# A nanobody against a bacterial winged helix-turn-helix regulator

An arginine flanked by two acidic residues, just past the end of a helix, was the most distinctive feature of this site. The target was a bacterial winged helix-turn-helix transcriptional regulator, and the binder was a nanobody. All structures and outcomes described here were predicted by computation, and none was tested in an experiment.

Target sequence: MNTRSDNRQVVECADGCDVTLVDADAVRDAKAALPATACLKVMADIFSALADPTRLKILSALAERDLCVCDLAEVSGVSQSAVSHQLRLLRDRDLVVFSRDGRRAVYTLSDAHVATLLEQGREHAGERA

Starting nanobody: QVQLQESGGGLVQAGGSLRLSCAASGYTFSIYTTGWYRQAPGKEREFVAAIFLGGSTEYADSVKGRFTISRDNAKNTVYLQMNSLKPEDTAVYYCAAREFGSIEYGYWGQGTQVTVSS

The predicted pose of the binder on its target:
């Protein structure tokens, strides 16, 4: 006696071959939940930008408060030119923004969603470390 | 947009305590920093305290050790606990918020009066 609907489809090979079982209801539900292809491409770009310890250090510092390039170099332990390069990559993917305070460029995360991604990643990583 | 509403002001004797609240509504995801400013009659508006995205805080020297800024993210509310109040703390206290990517506080509350009697 099934306690849930059993909607598996039998796929037969042309020459009377084996049965491969696919749960049609589960597949339909999973397909309906997929983001649009354009959204998946943007998501992949974002996660690719996050897949770097130096960029994560910069982003984590900015998840605390706004900082300039000089501050970020001190926090991250790399040169200002290296930080500037990483910030340009992050800006191009809309993960950080900056504004001018006199002659200084002050950076923040682009929005609260970026901070949430970093927190979830940190929490998950902490469970495994 | 973001709207800010202060509460908790009033009259208190010197040495007393008061807690101000700043409730944020609207698109609160845009808020990067929330702060408190105050303005006494005939004086310039001055910085009191700020709390940043990750919870770091800053205080004006005149209030360090006496005032504490804190945040309840579930309620979208920032608090200013004011202890050991002095007559010179008498002012209208304003809550202000700064968006991601901005240097300037773009949103301000209406202000709440705090009066400290000697």
């Amino acid at each position: 006696m099934n306690t849930r609907s059993d909607n598996r489809q039998v796929v037969e090979c042309a020459d009377g071959c084996d049965v491969t079982l696919v749960d049609a209801d589960a597949v339909r539900d999973a397909k309906a939940a997929l983001p649009a292809t354009a959204c998946l491409k943007v998501m992949a770009d974002i996660f690719s930008a996050l897949a770097d310890p130096t960029r994560l250090k910069i982003l984590s510092a900015l998840a605390e408060r706004d900082l300039c390039v000089c501050d970020l170099a001190e926090v991250s332990g790399v040169s200002q030119s290296a930080v500037s390069h990483q910030l340009r990559l992050l800006r191009d993917r809309d993960l950080v923004v900056f504004s001018r305070d006199g002659r200084r460029a002050v950076y923040t995360l682009s929005d609260a969603h970026v901070a949430t991604l970093l927190e979830q990643g940190r929490e998950h990583a902490g469970e495994r470390a | 947009q973001v709207q800010l509403q202060e509460s908790g002001g009033g009259l208190v004797q010197a040495g007393g305590s008061l807690r101000l609240s700043c409730a944020a509504s609207g698109y609160t995801f845009s808020i990067y920093t929330t702060g408190w400013y105050r303005q006494a009659p005939g004086k310039e508006r001055e910085f009191v305290a700020a709390i940043f995205l990750g919870g770091s805080t800053e205080y004006a020297d005149s209030v360090k050790g006496r005032f504490t800024i804190s945040r309840d993210n579930a309620k979208n509310t920032v608090y200013l606990q004011m202890n050991s109040l002095k007559p010179e703390d008498t002012a209208v206290y304003y809550c202000a918020a700064r968006e991601f990517g901005s240097i300037e506080y773009g949103y301000w509350g209406q202000g709440t009066q705090v009066t400290v009697s000697s």

Numbering ran sequentially along each chain rather than by an antibody scheme. In the starting model, the target's Arg65 lay against the binder's Tyr32 and Phe52 and formed a salt bridge with its Glu58. The binder's CDR2 loop ran along target Ala63 and Glu64, while CDR3 reached target Asp66, the strands bearing Ser99 and Val106, and the stretch from Leu109 to Ala112. This design was the first current lead.

## The Arg65 loop and neighbouring strands

The first variant combined F52Y and I103E. Binder Phe52 had rested on target Arg65, and Ile103 on target Ser99, Asp101 and Val106. Once both mutations were made, the predicted interaction was severely undermined, and the nanobody could not be placed reliably. A glutamate near target Asp101 may have been repelled, although its effect could not be separated from that of the tyrosine.

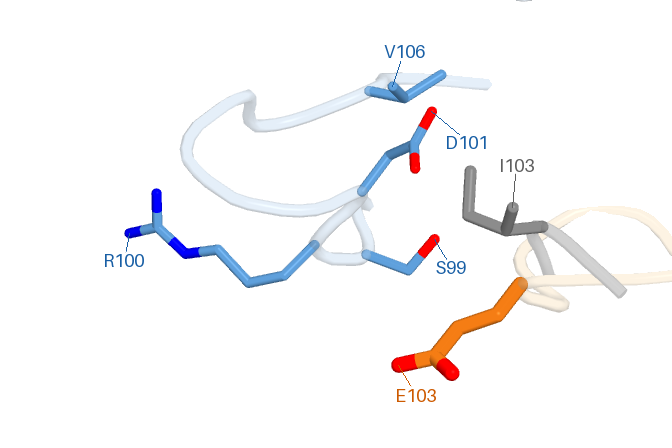
I103E beside target Ser99, Asp101 and Val106, with the old side chain in gray, the new one in orange and target residues in blue. Dashes in these pictures mark polar contacts in a single prediction; the description keeps to bonds found in a majority of the models.

The next variant carried Y27Q, F52Y, G55F and S102W. Besides Phe52 on target Arg65, these replaced peripheral residues: Tyr27 had no steady partner, Gly55 grazed target Glu64, and Ser102 grazed target Ser99. Adding the set was expected to make binding much weaker. No dependable binding geometry emerged to explain why. The new rings may have crowded the loops, and F52Y again had too much company to be judged.

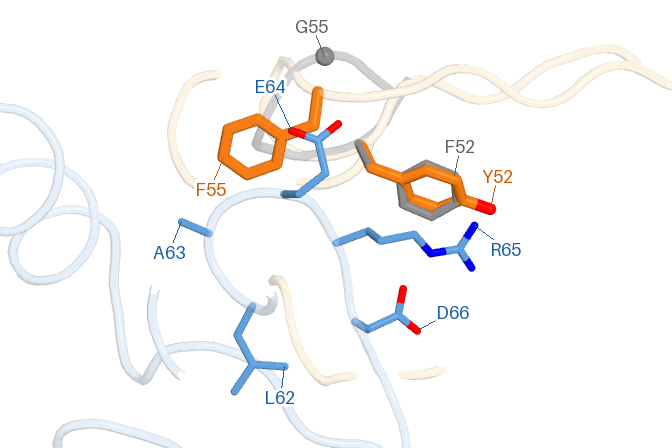
F52Y and G55F along target Leu62 to Asp66.

R98Q and I103L changed two CDR3 residues: Arg98, which formed a salt bridge with target Asp66, and Ile103, which lay on the target's strands. With this pair, the computed affinity fell sharply, and the arrangement of the complex became uncertain. Neutral glutamine could not have kept the charge pairing, a plausible cost, but leucine's different branching may also have mattered. The starting design remained the current lead.

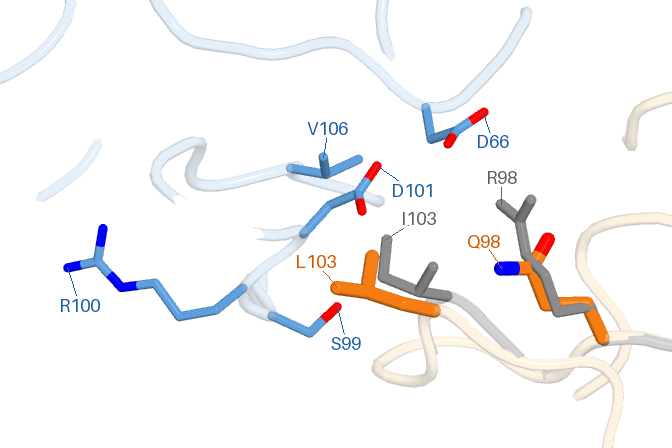
I103L and R98Q with target Asp66, Ser99, Asp101 and Val106.

## Around target Ala63 and Leu109

Y32F and L53N came together. Binder Tyr32 had hydrogen-bonded to the backbone of target Leu62, Arg65 and Asp66 and leaned on Arg65, Asp66 and Thr108, while Leu53 touched target Ala63. Once these mutations were in place, the modelled interaction was strengthened, and the variant became the current lead.

Phe32 kept only the contact with target Arg65, Asn53 hydrogen-bonded to the backbone of target Ala63, and binder Phe100 gained target Ala115 while losing Ser110. Hydrogen bonds from binder Gly54 to target Ala63 and from binder Gly101 to target Thr108 disappeared. An amide may have suited the exposed backbone at the helix end, but neither mutation was isolated. The tyrosine's hydrogen bonds were evidently dispensable in this combination.

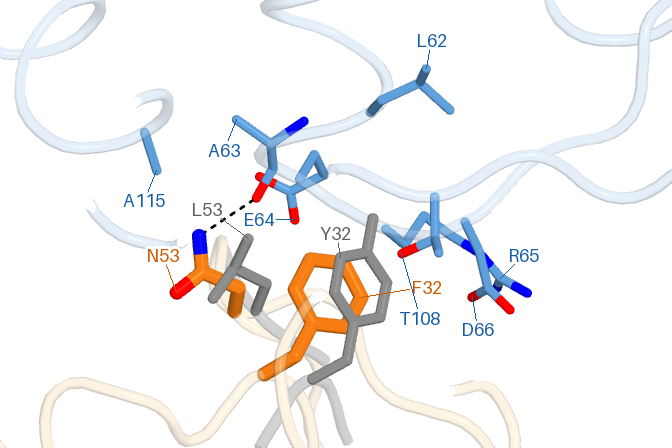
Y32F and L53N near target Leu62, Ala63, Arg65 and Asp66.

G101W replaced a glycine whose backbone, in the current lead, hydrogen-bonded to that of target Leu109. Adding tryptophan here was predicted to weaken binding greatly, and no trustworthy placement was found. So close an approach between backbones probably left little room for a large ring, or required a conformation that glycine adopts more easily.

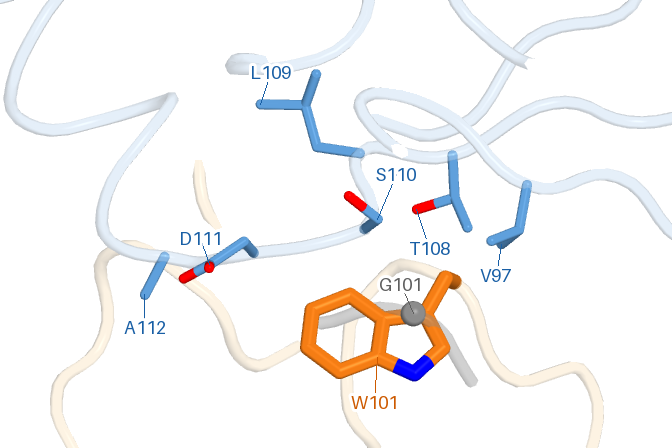
G101W beside target Val97 and Thr108 to Ala112.

Y27L was paired with S56N. Binder Tyr27 only brushed target His113, whereas Ser56 sat against target Glu64 and hydrogen-bonded to it through both backbone and side chain. With these mutations, predicted affinity dropped steeply, leaving no well-defined complex. Ser56's closer involvement made it the likelier source of the loss, perhaps because the longer asparagine could not reproduce its geometry.

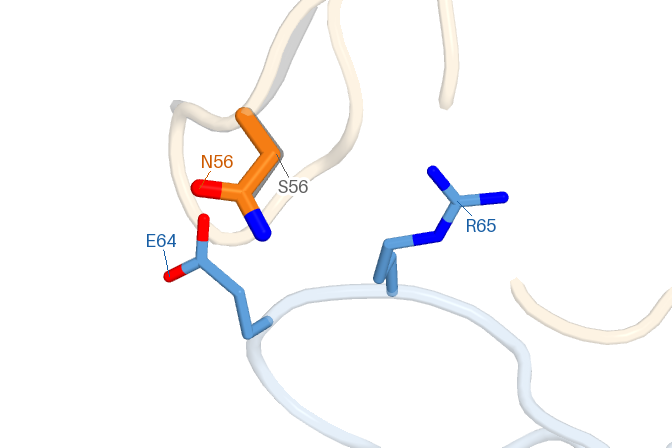
S56N with target Glu64 and Arg65.

Another variant combined F29P, F32S, N53L and F100M. Binder Phe29 had touched target Ala112 and His113, Phe32 had met target Arg65, and Asn53 had bonded to the target's Ala63 backbone. Phe100 had covered target Leu109, Asp111, Ala112 and Ala115. Once all four were changed, the computed interaction was weakened, and the current lead stood.

Pro29 scarcely reached target Ala112, Ser32 had no stable contact, and Met100 kept only target Asp111 and Ala112. Leu53 lay on target Ala63 with a backbone hydrogen bond to Glu64, and binder Gly54 regained its bond to Ala63. These backbone bonds apparently did not make up for the lost aromatic packing.

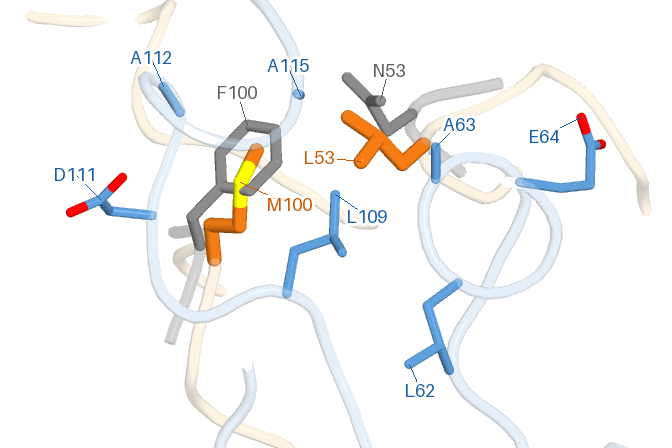
F100M and N53L with target Ala63, Glu64, Leu109, Asp111, Ala112 and Ala115.

## The charged stretch from Glu64 to Asp66

F52E exchanged the ring lying on target Arg65 for a carboxylate. Adding this mutation was expected to make binding far weaker, and the model gave no reliable orientation. Although an acid might seem a natural partner for arginine, binder Glu58 already supplied one. Position 52 more likely needed a flat surface for the arginine to lie against, and extra negative charge may have been unwelcome near target Glu64 and Asp66.

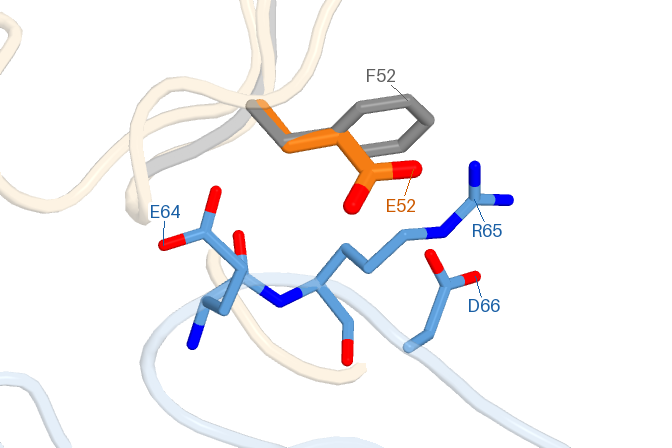
F52E facing target Glu64, Arg65 and Asp66.

Y27H, F32Y, S56D and R98L were then made together. The old residues had, respectively, skimmed target His113, rested on Arg65, hydrogen-bonded to Glu64 and paired with Asp66. With this set, modelled affinity fell a long way, and no contacts could be assigned with confidence. Removing a positive charge opposite Asp66 while adding a negative one opposite Glu64 plausibly spoiled the charge match.

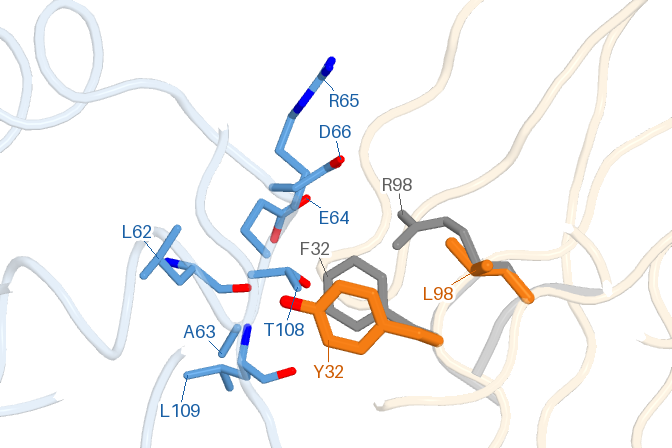
F32Y and R98L near target Leu62 to Asp66, Thr108 and Leu109.

The following variant carried Y27D, F29W, N53F and S56N. Binder Tyr27 had lain at the edge of target His113, and Phe29 against Ala112 and His113. Asn53 and Ser56 had hydrogen-bonded to target Ala63 and Glu64, respectively. Once the mutations were made, the predicted interaction was badly undermined, with no settled binding mode. Disturbed CDR2 hydrogen bonds were one possible cause, though the CDR1 changes could also have contributed.

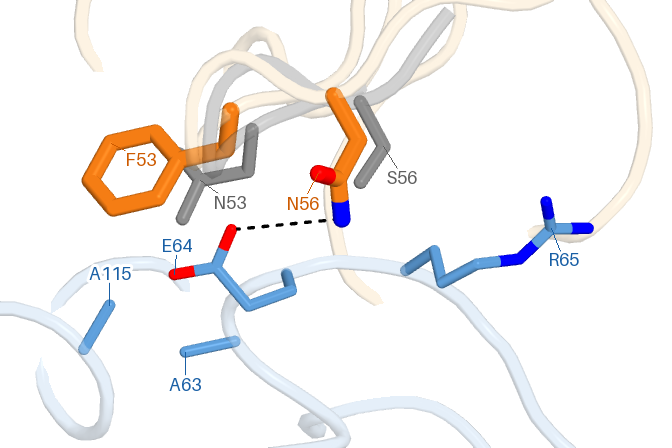
N53F and S56N with target Ala63, Glu64, Arg65 and Ala115.

G55W and S56R enlarged two small binder residues beside target Glu64, which Gly55 had touched lightly and Ser56 had hydrogen-bonded. Adding them was predicted to loosen binding greatly, and the current lead was kept. The complex was too uncertain to show any salt bridge from the new arginine. Every replacement of Ser56 had fared poorly, suggesting a preference for a small hydroxyl side chain, although none was tried alone.

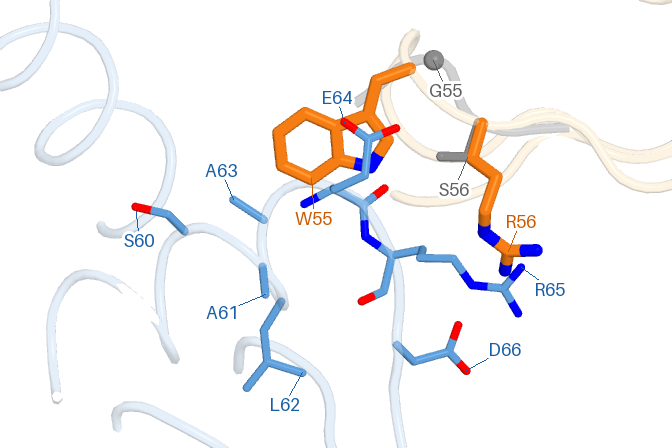
S56R and G55W along target Ser60 to Asp66.

## The strands beneath CDR3

I103F changed a residue that, in the current lead, contacted only target Ser99. With this mutation, predicted affinity rose, and the variant became the current lead. Phe103 spread across target Val97, Phe98, Ser99, Val106, Tyr107 and Thr108. As the only change, it could be credited with the gain, probably because a broad ring covered strand surface that isoleucine had left exposed.

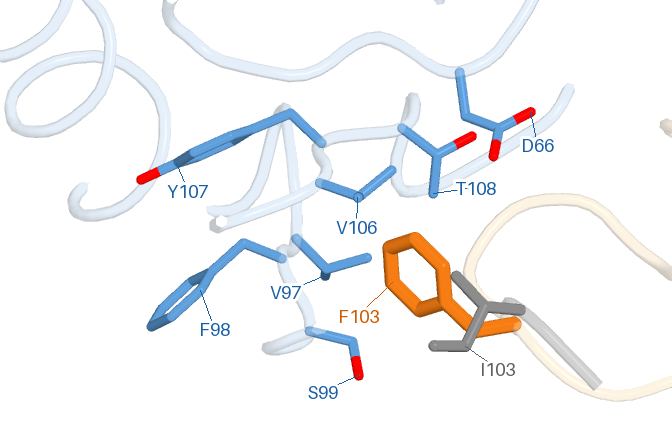
I103F over target Val97 to Ser99 and Val106 to Thr108.

F103T put a short, polar side chain in place of the ring spanning those strands. Once it was made, the modelled interaction was greatly weakened. Thr103 reached only target Ser99. The effect extended to CDR1, where Phe29 lost target Ala112 and His113 and Phe32 lost target Arg65, suggesting that the residue at 103 influenced how the whole nanobody was seated.

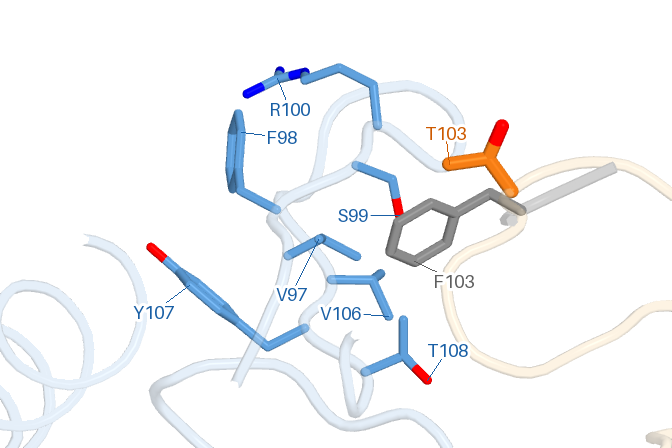
F103T with target Val97, Ser99, Val106 and Thr108.

Y27N, N53Y, G54K and F103Q followed. Binder Tyr27 had grazed target His113, Asn53 and Gly54 had bonded to the backbone of target Ala63 and Glu64, and Phe103 had covered the strands. Adding these mutations was expected to make binding much weaker, so none was carried forward.

Gln103 touched target Ser99 and hydrogen-bonded to the Val106 backbone, but lacked the ring's wide coverage. Asn27 had no lasting contact, Tyr53 lay on target Ala115, and binder Ser56 lost its backbone bond to target Glu64. Lys54 rested on target Ala63 and Glu64, close to the like charge of target Arg122. Lost packing, lost hydrogen bonds and repulsion may all have played a part.

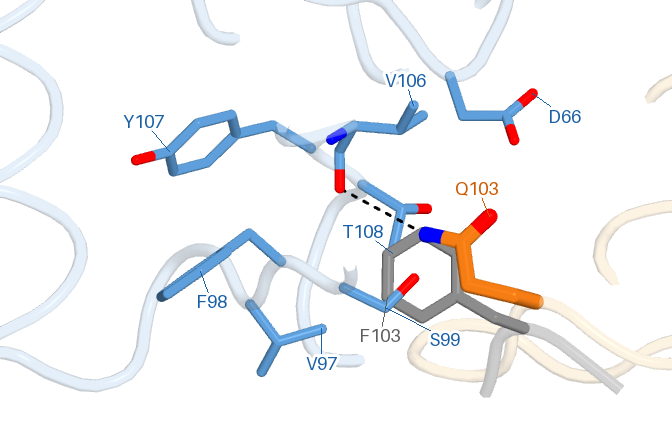
F103Q over target Val97 to Ser99 and Val106 to Thr108.

## CDR2 around Arg65

F52H, G55K, E58D and Y105F were combined. Binder Phe52 and Glu58 had engaged target Arg65 through packing and a salt bridge, Gly55 had brushed target Glu64, and Tyr105 had no steady contact. With these mutations, computed affinity rose, and the variant became the current lead.

His52 kept the packing and Asp58 the salt bridge. Lys55 hydrogen-bonded through its backbone to target Glu64, while Phe105 still lacked a steady partner. Binder Ser56 now also lay against target Arg65 and hydrogen-bonded to it. CDR2 may have fitted more closely around the arginine, but no single mutation could be given the credit.

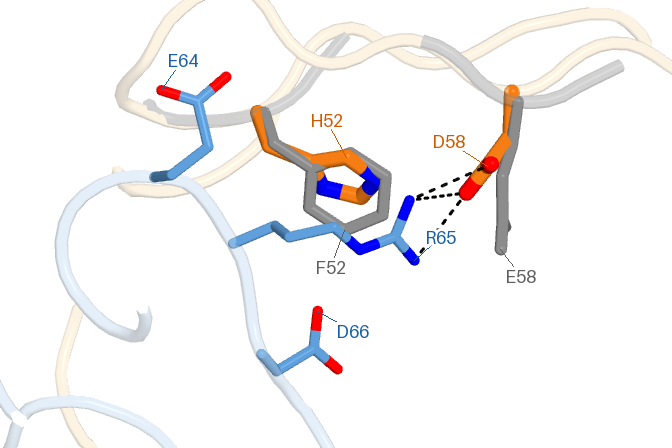
F52H and E58D beside target Glu64, Arg65 and Asp66.

## The whole interface

That variant was the best overall, carrying Y32F, F52H, L53N, G55K, E58D, I103F and Y105F. It was predicted to bind far better than the starting design, although its interface was modelled with only moderate confidence.

Final nanobody: QVQLQESGGGLVQAGGSLRLSCAASGYTFSIFTTGWYRQAPGKEREFVAAIHNGKSTDYADSVKGRFTISRDNAKNTVYLQMNSLKPEDTAVYYCAAREFGSFEFGYWGQGTQVTVSS

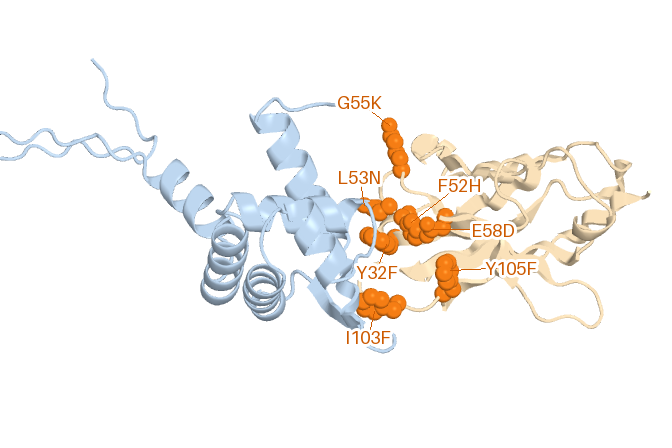
The whole final complex, with the target in pale blue, the binder in pale orange and side chains that differ from the start as orange spheres.

The predictions favored aromatic coverage of the target's strands and the adjoining helix. The clearest case was binder Phe103 on the strands. Phe100 between target Leu109 and Ala115, and Phe29 on target Ala112 and His113, had support only from combined mutations. At target Arg65, the favored binder offered rings at 32 and 52 and an acid at 58, while its Arg98 paired with target Asp66. Along target Ala63 and Glu64, it used hydrogen bonds from Asn53, Ser56 and the backbone at 54 and 55.

Single mutations argued against an acid at binder position 52, a bulky replacement for Gly101 and a small polar residue at 103. Combined mutations suggested, less firmly, avoiding changes to Ser56, loss of the charge at 98 and a positive side chain at 54 near target Arg122.